# Editing a minibinder against a luciferase domain-containing protein

The target was a luciferase domain-containing protein.

Target sequence: MLLESLRQELLSWNGVSEHPHRFGGVEFRYKNKELGHLHGENLVDFPFPKLVRDELIQARLADPHHVLPNSGWVSFWIKGEQDIPHLLKLFKMQYDRITKK

Starting binder sequence: GPEEPLTPEEFRRVLREIGFSYQEVLDLFADAQQAAENGGEMSPENQRRLRRLIRKLRALGVPVARFKRRVDREIREAVARAAQ

All structures and effects on binding described here were predicted by computation rather than measured in a laboratory.

## Round 1: I75Q

I75Q was computed against the starting sequence, and the outcome was negative for binding. Binder Ile75, in helix 4, had rested against Leu68 in a target loop. With glutamine there, the binder could not be placed reliably on the target. A polar amide was probably a poor replacement for a hydrocarbon side chain next to leucine. The starting design remained the parent sequence, the best so far and the basis for the next edit.

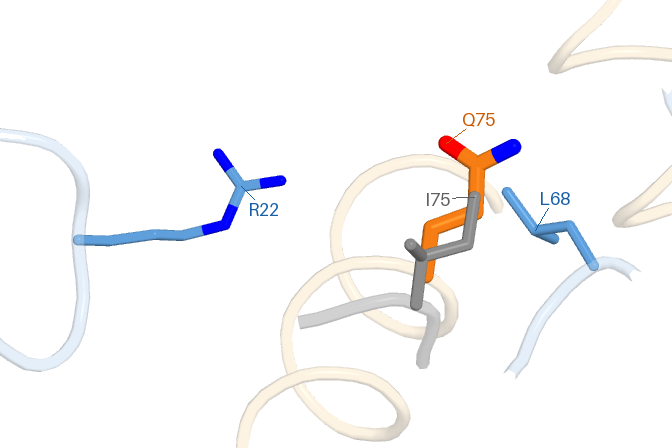
I75Q near target Arg22 and Leu68, with the old side chain in gray, the new one in orange and target residues in blue. Throughout, dashed lines are the polar contacts of just the one model drawn; the text follows the consensus of the predictions, so the two can differ.

## Round 2: Q34E

The predicted outcome of Q34E for engagement of the target was a loss. Binder Gln34, in helix 2, had touched target Pro47 and hydrogen-bonded to its backbone, whereas the variant's placement was uncertain. Glutamate has nearly the shape of glutamine, but it is charged and cannot donate a hydrogen bond to a backbone carbonyl. Either difference could have mattered. Gln34 stayed.

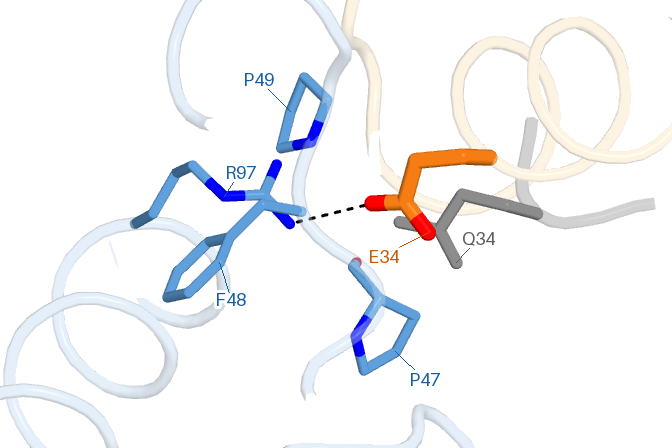
Q34E beside target Pro47, Phe48, Pro49 and Arg97.

## Round 3: A82T

Checked in silico, A82T looked like a binder upgrade. Ala82, near the end of binder helix 4, had only grazed target His66 and Val67. Threonine sat against His66 and hydrogen-bonded to it, suggesting that a small side chain with a hydroxyl suited this histidine. Elsewhere, binder Gln34 lost its hydrogen bond to the target Pro47 backbone, so the design could improve without that bond. A82T entered the parent sequence.

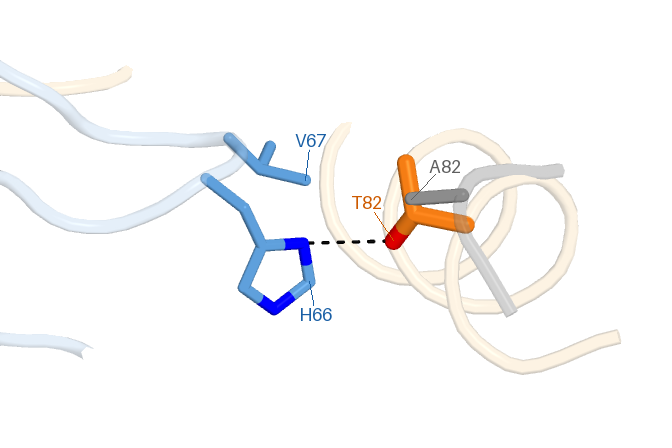
A82T with target His66 and Val67.

## Round 4: E37L

Computed against the parent sequence, E37L came out about flat for binding. Glu37, in binder helix 2, had made only glancing contact with target Lys33, and leucine found no consistent partner. Opposite charges can attract, but this pair apparently contributed little. The edit was not carried forward.

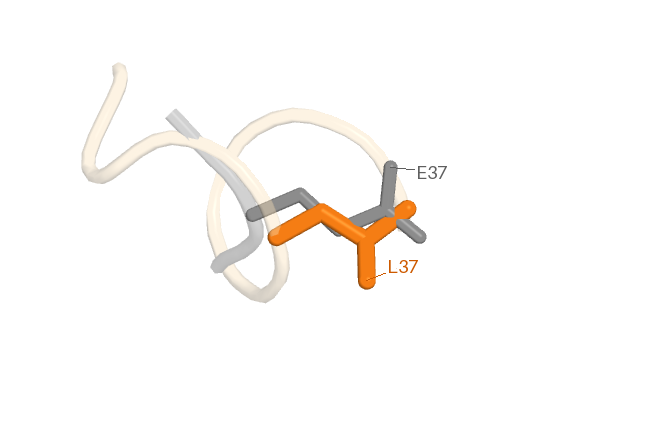
E37L on the binder, with no target residue near enough to be drawn.

## Round 5: T82D

The modelled outcome of T82D for target engagement was a large loss. Binder Thr82 had supplied both packing and a hydrogen bond to target His66, and with aspartate no dependable complex emerged. Aspartate lacks threonine's methyl group and hydroxyl donor, and its charge is costly to remove from water. Polarity alone therefore seemed insufficient beside this histidine. Thr82 was retained.

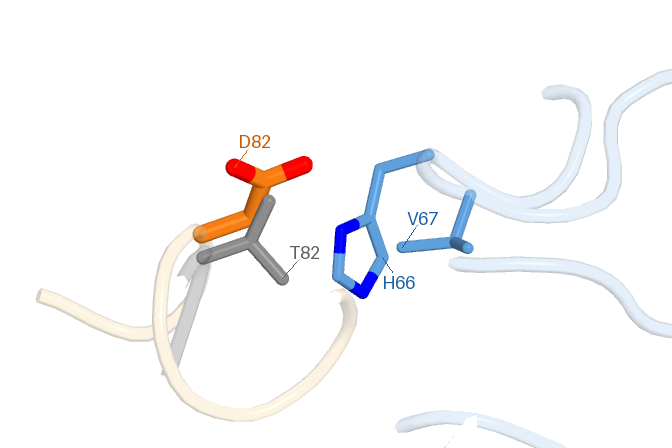
T82D next to target His66 and Val67.

## Round 6: D27S

In silico, D27S looked like a major binder downgrade. Asp27, in binder helix 2, had lain against the target loop at Leu68, Asn70 and Ser71. The serine variant had no well-defined position on the target. Being shorter and uncharged, serine may have lacked the reach or the polar interactions needed to hold this loop. The parent sequence kept Asp27.

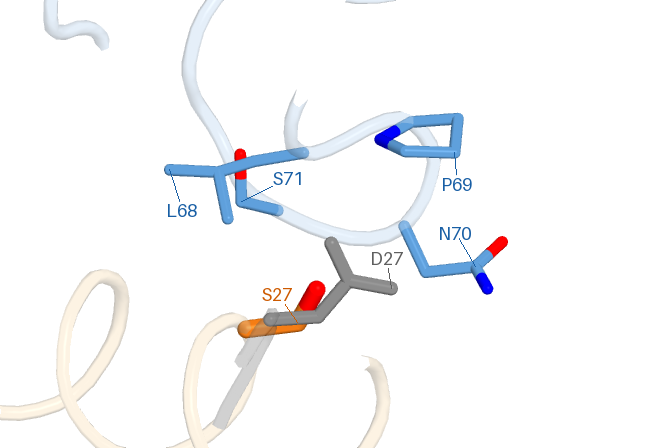
D27S alongside target Leu68, Pro69, Asn70 and Ser71.

## Round 7: N38A

N38A was computed against the parent sequence, with a strongly negative outcome for binding. Asn38, at the end of binder helix 2, had merely brushed target Lys33, Glu34 and Pro47, yet alanine left the arrangement of the complex in doubt. Such light contacts did not explain so large an effect. The edit was discarded.

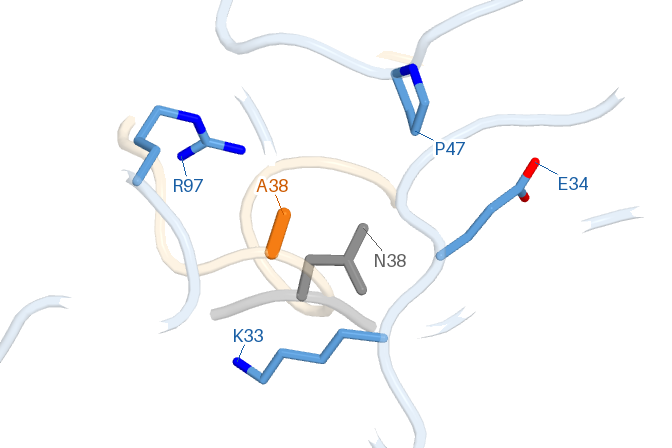
N38A among target Lys33, Glu34, Pro47 and Arg97.

## Round 8: Q23I

The predicted outcome of Q23I for engagement of the target was a severe loss. Gln23, in binder helix 2, had hydrogen-bonded to the backbone of target Val67 and leaned on Pro69. No trustworthy placement was found for the variant. Isoleucine's side chain cannot form that bond, and its branching near the backbone may also have fitted poorly. Gln23 remained.

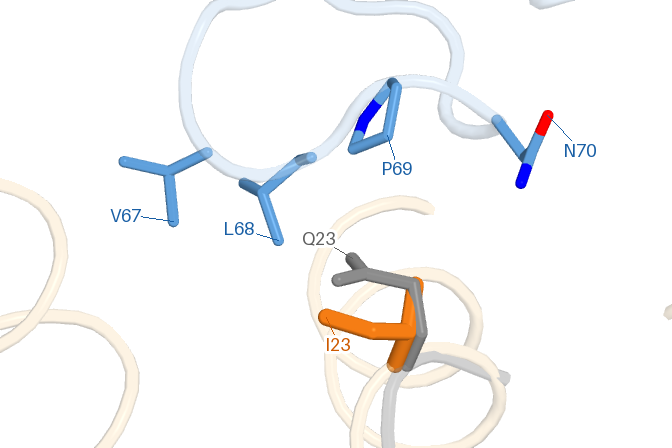
Q23I, with the variant overlaid on the earlier design's pose, near target Val67, Leu68, Pro69 and Asn70.

## Round 9: V79I

Checked computationally, V79I looked like a binder downgrade. Val79, in binder helix 4, had nestled among target Phe23, His66 and Val67, while the isoleucine variant could not be positioned with confidence. Isoleucine keeps valine's hydrophobic, branched character and adds just one carbon, so the result suggested that space here was tight. Valine was kept.

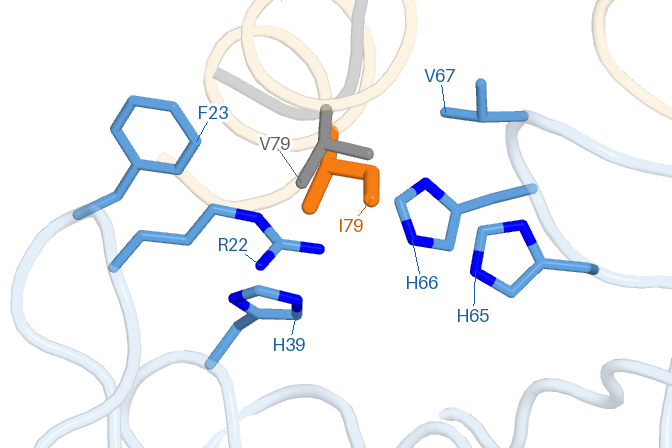
V79I with nearby target residues including Phe23, His39, His66 and Val67.

## Round 10: N38Y

Computed against the parent sequence, N38Y was strongly negative for binding. Binder Asn38 had skimmed target Lys33, Glu34 and Pro47, and tyrosine gave no reliable bound arrangement. Bulk could not be the whole explanation, since the smaller alanine had also fared badly. Something particular to asparagine, perhaps its amide or its backbone preferences at a helix end, seemed to matter. The edit was dropped.

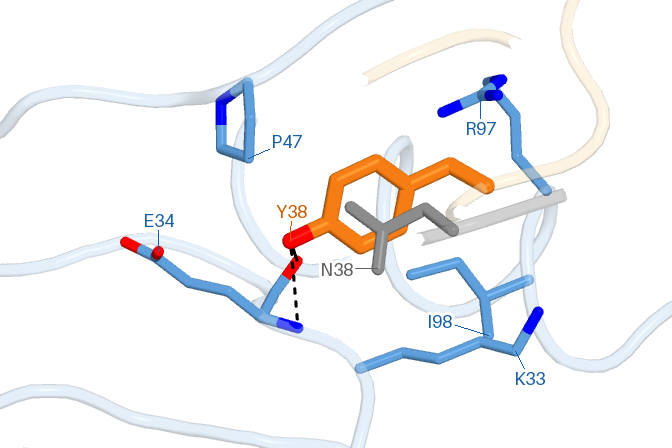
N38Y near target Lys33, Glu34, Pro47, Arg97 and Ile98.

## Round 11: A80F

The modelled outcome of A80F for target engagement was essentially no change. Ala80, in binder helix 4, already touched target Phe23, and phenylalanine met the same residue without adding another partner. The position apparently had room for a ring, but bringing aromatic side chains together offered no clear advantage. The parent sequence retained alanine.

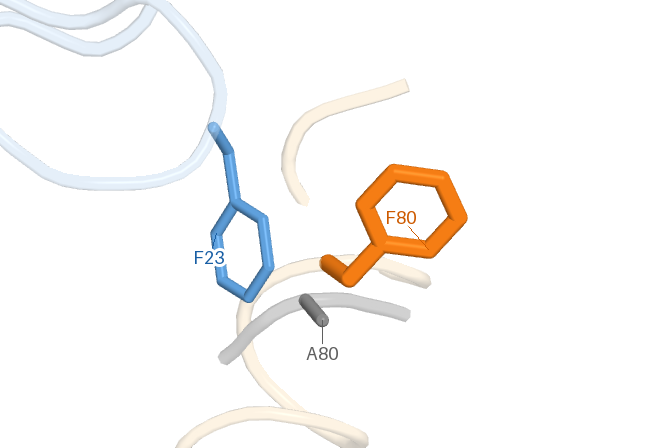
A80F beside target Phe23.

## Round 12: N38W

Checked in silico, N38W looked like a binder downgrade. The faint contacts of binder Asn38 with target Lys33, Glu34 and Pro47 again gave way to an uncertain complex. Tryptophan, although the largest replacement, did less harm than alanine or tyrosine, so the penalty did not follow size. The contacts did not account for that order. Asn38 stayed.

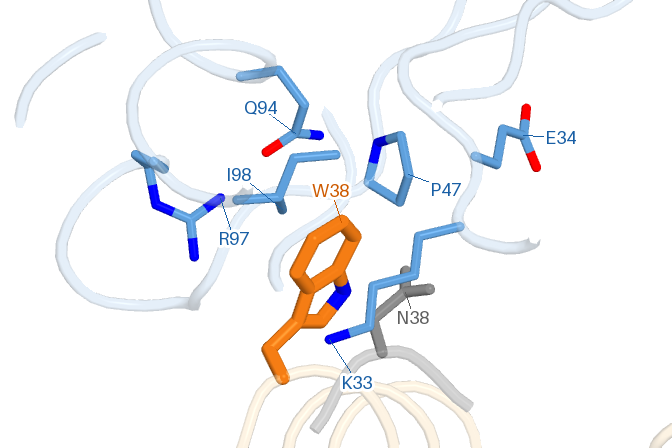
N38W with target Lys33, Glu34, Pro47, Gln94, Arg97 and Ile98.

## Round 13: A83L

A83L was computed against the parent sequence, and the outcome was strongly positive for binding. Ala83, at the end of binder helix 4, had contacted His39 on a target strand. Leucine kept that contact and also reached target Phe23. Its longer hydrocarbon side chain probably shielded more of these rings from water while remaining well suited to a helix. A83L joined A82T in the parent sequence.

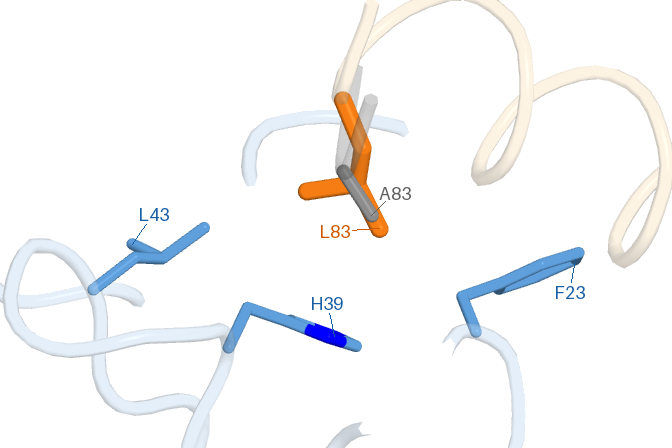
A83L near target Phe23, His39 and Leu43.

## Round 14: V79Y

The predicted outcome of V79Y for engagement of the target was a large loss. Tyrosine preserved binder Val79's contacts with target Phe23, His66 and Val67, reached His39 and His65, and hydrogen-bonded to His65. Its neighbours changed partners, however. Binder Ala80 and Leu83 both lost target Phe23, while binder Ile75 picked up Phe23 and Leu83 gained target His66.

The bulky ring probably disturbed the packing that Leu83 had just established, consistent with the tight space inferred from V79I. Added contacts did not guarantee a better design, and Val79 was kept.

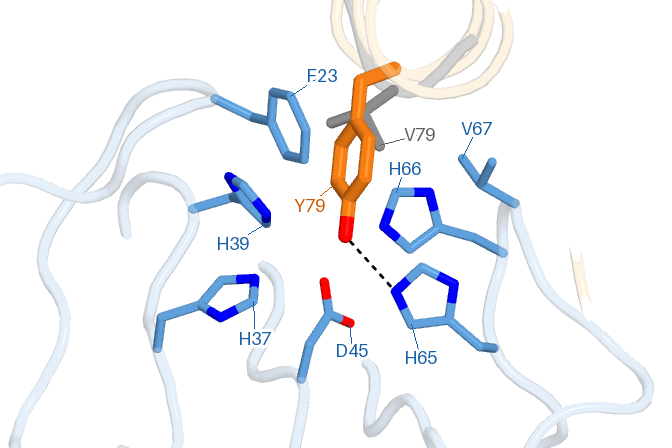
V79Y among target residues including Phe23, His39, His65, His66 and Val67.

## Round 15: A30L

In silico, A30L looked like a major binder downgrade. Ala30, in binder helix 2, had sat against target Leu68, and with leucine the binder had no convincing placement. Alanine's small methyl group probably allowed a close approach that leucine obstructed. The same substitution had helped at position 83, so its value depended on the surroundings. Ala30 remained.

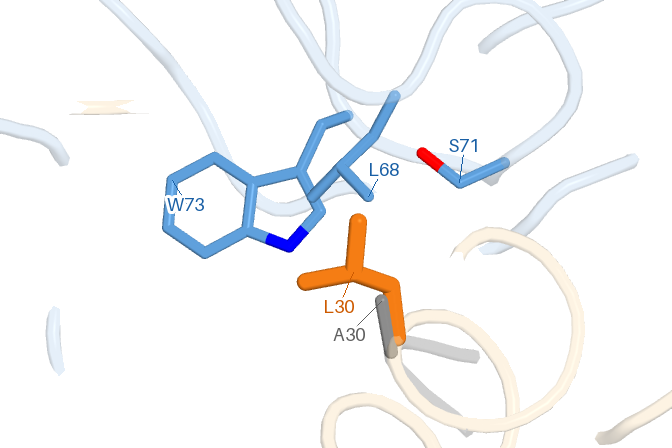
A30L, with the variant superimposed on the earlier design's pose, beside target Leu68, Ser71 and Trp73.

## Round 16: L26K

Computed against the parent sequence, L26K was sharply negative for binding. Leu26, in binder helix 2, had only marginal contact with target Leu68, yet the lysine variant's position on the target was unresolved. That contact alone hardly explained the loss. Lysine may have brought charge into a hydrophobic region or unsettled the binder's own fold. The edit was set aside.

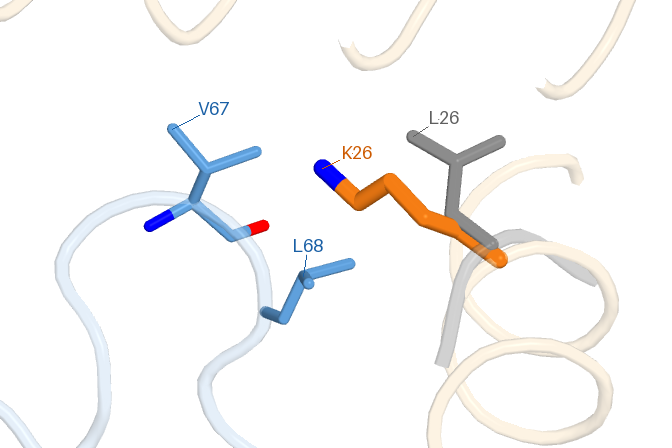
L26K, with the variant laid over the earlier design's pose, near target Val67 and Leu68.

## Round 17: D27H

The modelled outcome of D27H for target engagement was a large loss. In this parent sequence, binder Asp27 lay against target Leu68, Asn70 and Ser71 and also hydrogen-bonded to the Asn70 backbone. Histidine yielded no dependable complex. Since both smaller serine and larger histidine had done badly, the loop seemed to favor the length and hydrogen-bond acceptors of aspartate, which was retained.

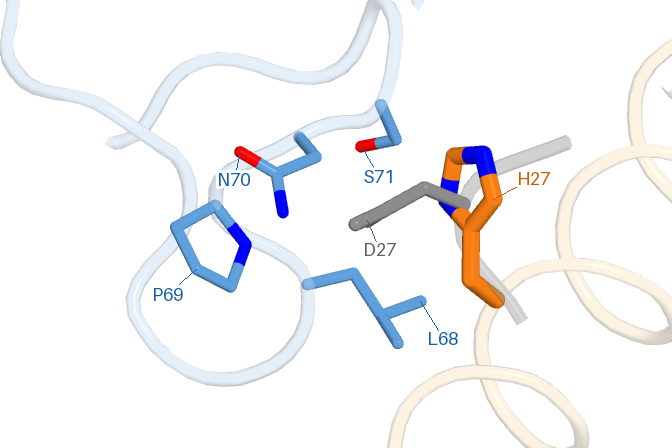
D27H next to target Leu68, Pro69, Asn70 and Ser71.

## Round 18: S43T

Checked in silico, S43T looked like a binder upgrade. Ser43, in a binder loop, had made no persistent contact with the target. Threonine settled against Lys50 and Leu51 on a target helix. It keeps serine's hydroxyl and adds a methyl group, which plausibly suited the leucine and the hydrocarbon stretch of the lysine. S43T was carried forward.

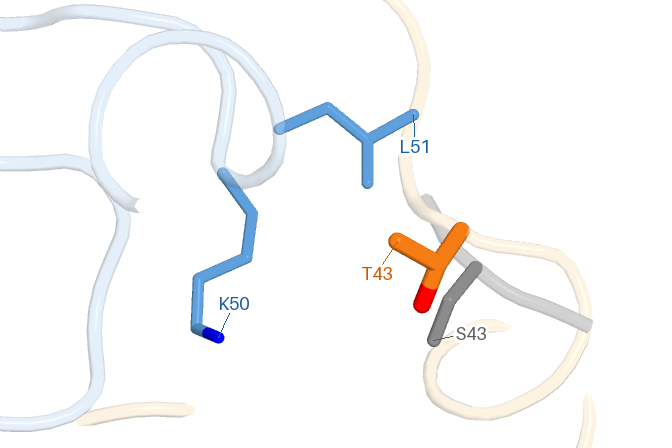
S43T with target Lys50 and Leu51.

## Round 19: G40A

G40A was computed against the parent sequence, and the outcome was positive for binding. Gly40, in the same binder loop, had scarcely reached target Arg97, whereas alanine rested on target Pro49. The backbones of binder Asn38 and Gly39 also gained hydrogen bonds to Arg97. Alanine is less flexible than glycine, so it may have steadied the loop in a useful shape as well as adding a nonpolar contact. The edit was kept.

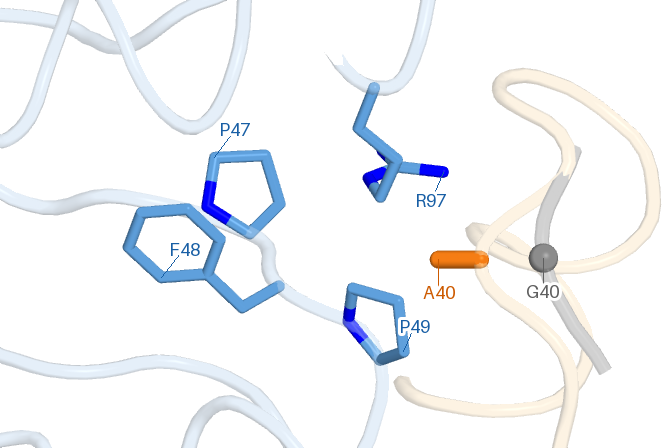
G40A near target Pro47, Phe48, Pro49 and Arg97.

## The best design and what the predictions favor

The best design carried G40A/S43T/A82T/A83L. Its predicted binding was far better than that of the starting design, and its interface was modelled with confidence.

Final binder sequence: GPEEPLTPEEFRRVLREIGFSYQEVLDLFADAQQAAENGAEMTPENQRRLRRLIRKLRALGVPVARFKRRVDREIREAVARTLQ

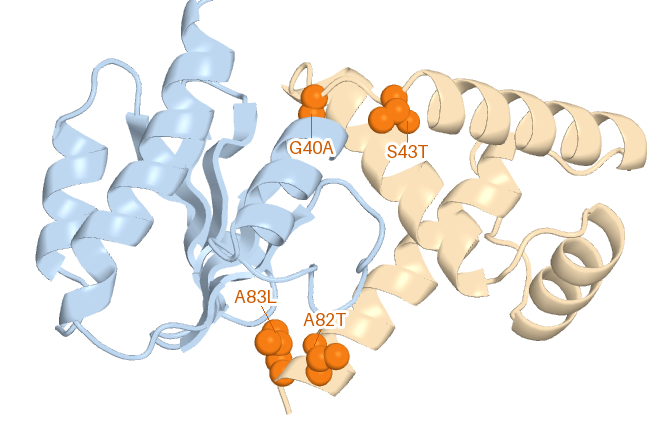
The whole final complex, with the target in pale blue, the binder in pale orange and side chains that differ from the start as orange spheres.

The predictions favor a binder whose helices 2 and 4 fit closely around the target loop from His66 to Gly72, with helix 4 also covering target Phe23 and His39.

On binder helix 2, they favor polar side chains that can bond to the target backbone: Gln23 to Val67, Asp27 to Asn70 and, in the final design, Asn38 to Glu34. Binder Asp31 made a similar bond to target Gly72 but was never varied. Glutamine is preferred over glutamate at binder position 34, leucine over lysine at 26, and small alanine over leucine at 30.

On binder helix 4, they favor hydrophobic side chains sized to their sites: Ile75 against target Leu68, compact Val79 among target Phe23, His66 and Val67, and longer Leu83 across target Phe23 and His39. Binder position 82 favors threonine, a neutral hydrogen-bond partner for target His66. In the binder loop, the modest additions of Ala40 and Thr43 extend the interface to target Pro49, Lys50 and Leu51.

The predictions argue against extra bulk at binder positions 30 and 79, a polar residue at 75, positive charge at 26, negative charge at 34 or 82, and the replacements tried for Gln23, Asp27 and Asn38. Added hydrophobic surface at 37 or 80 brought no clear benefit. It was favored where it reached a new partner while leaving the existing packing intact.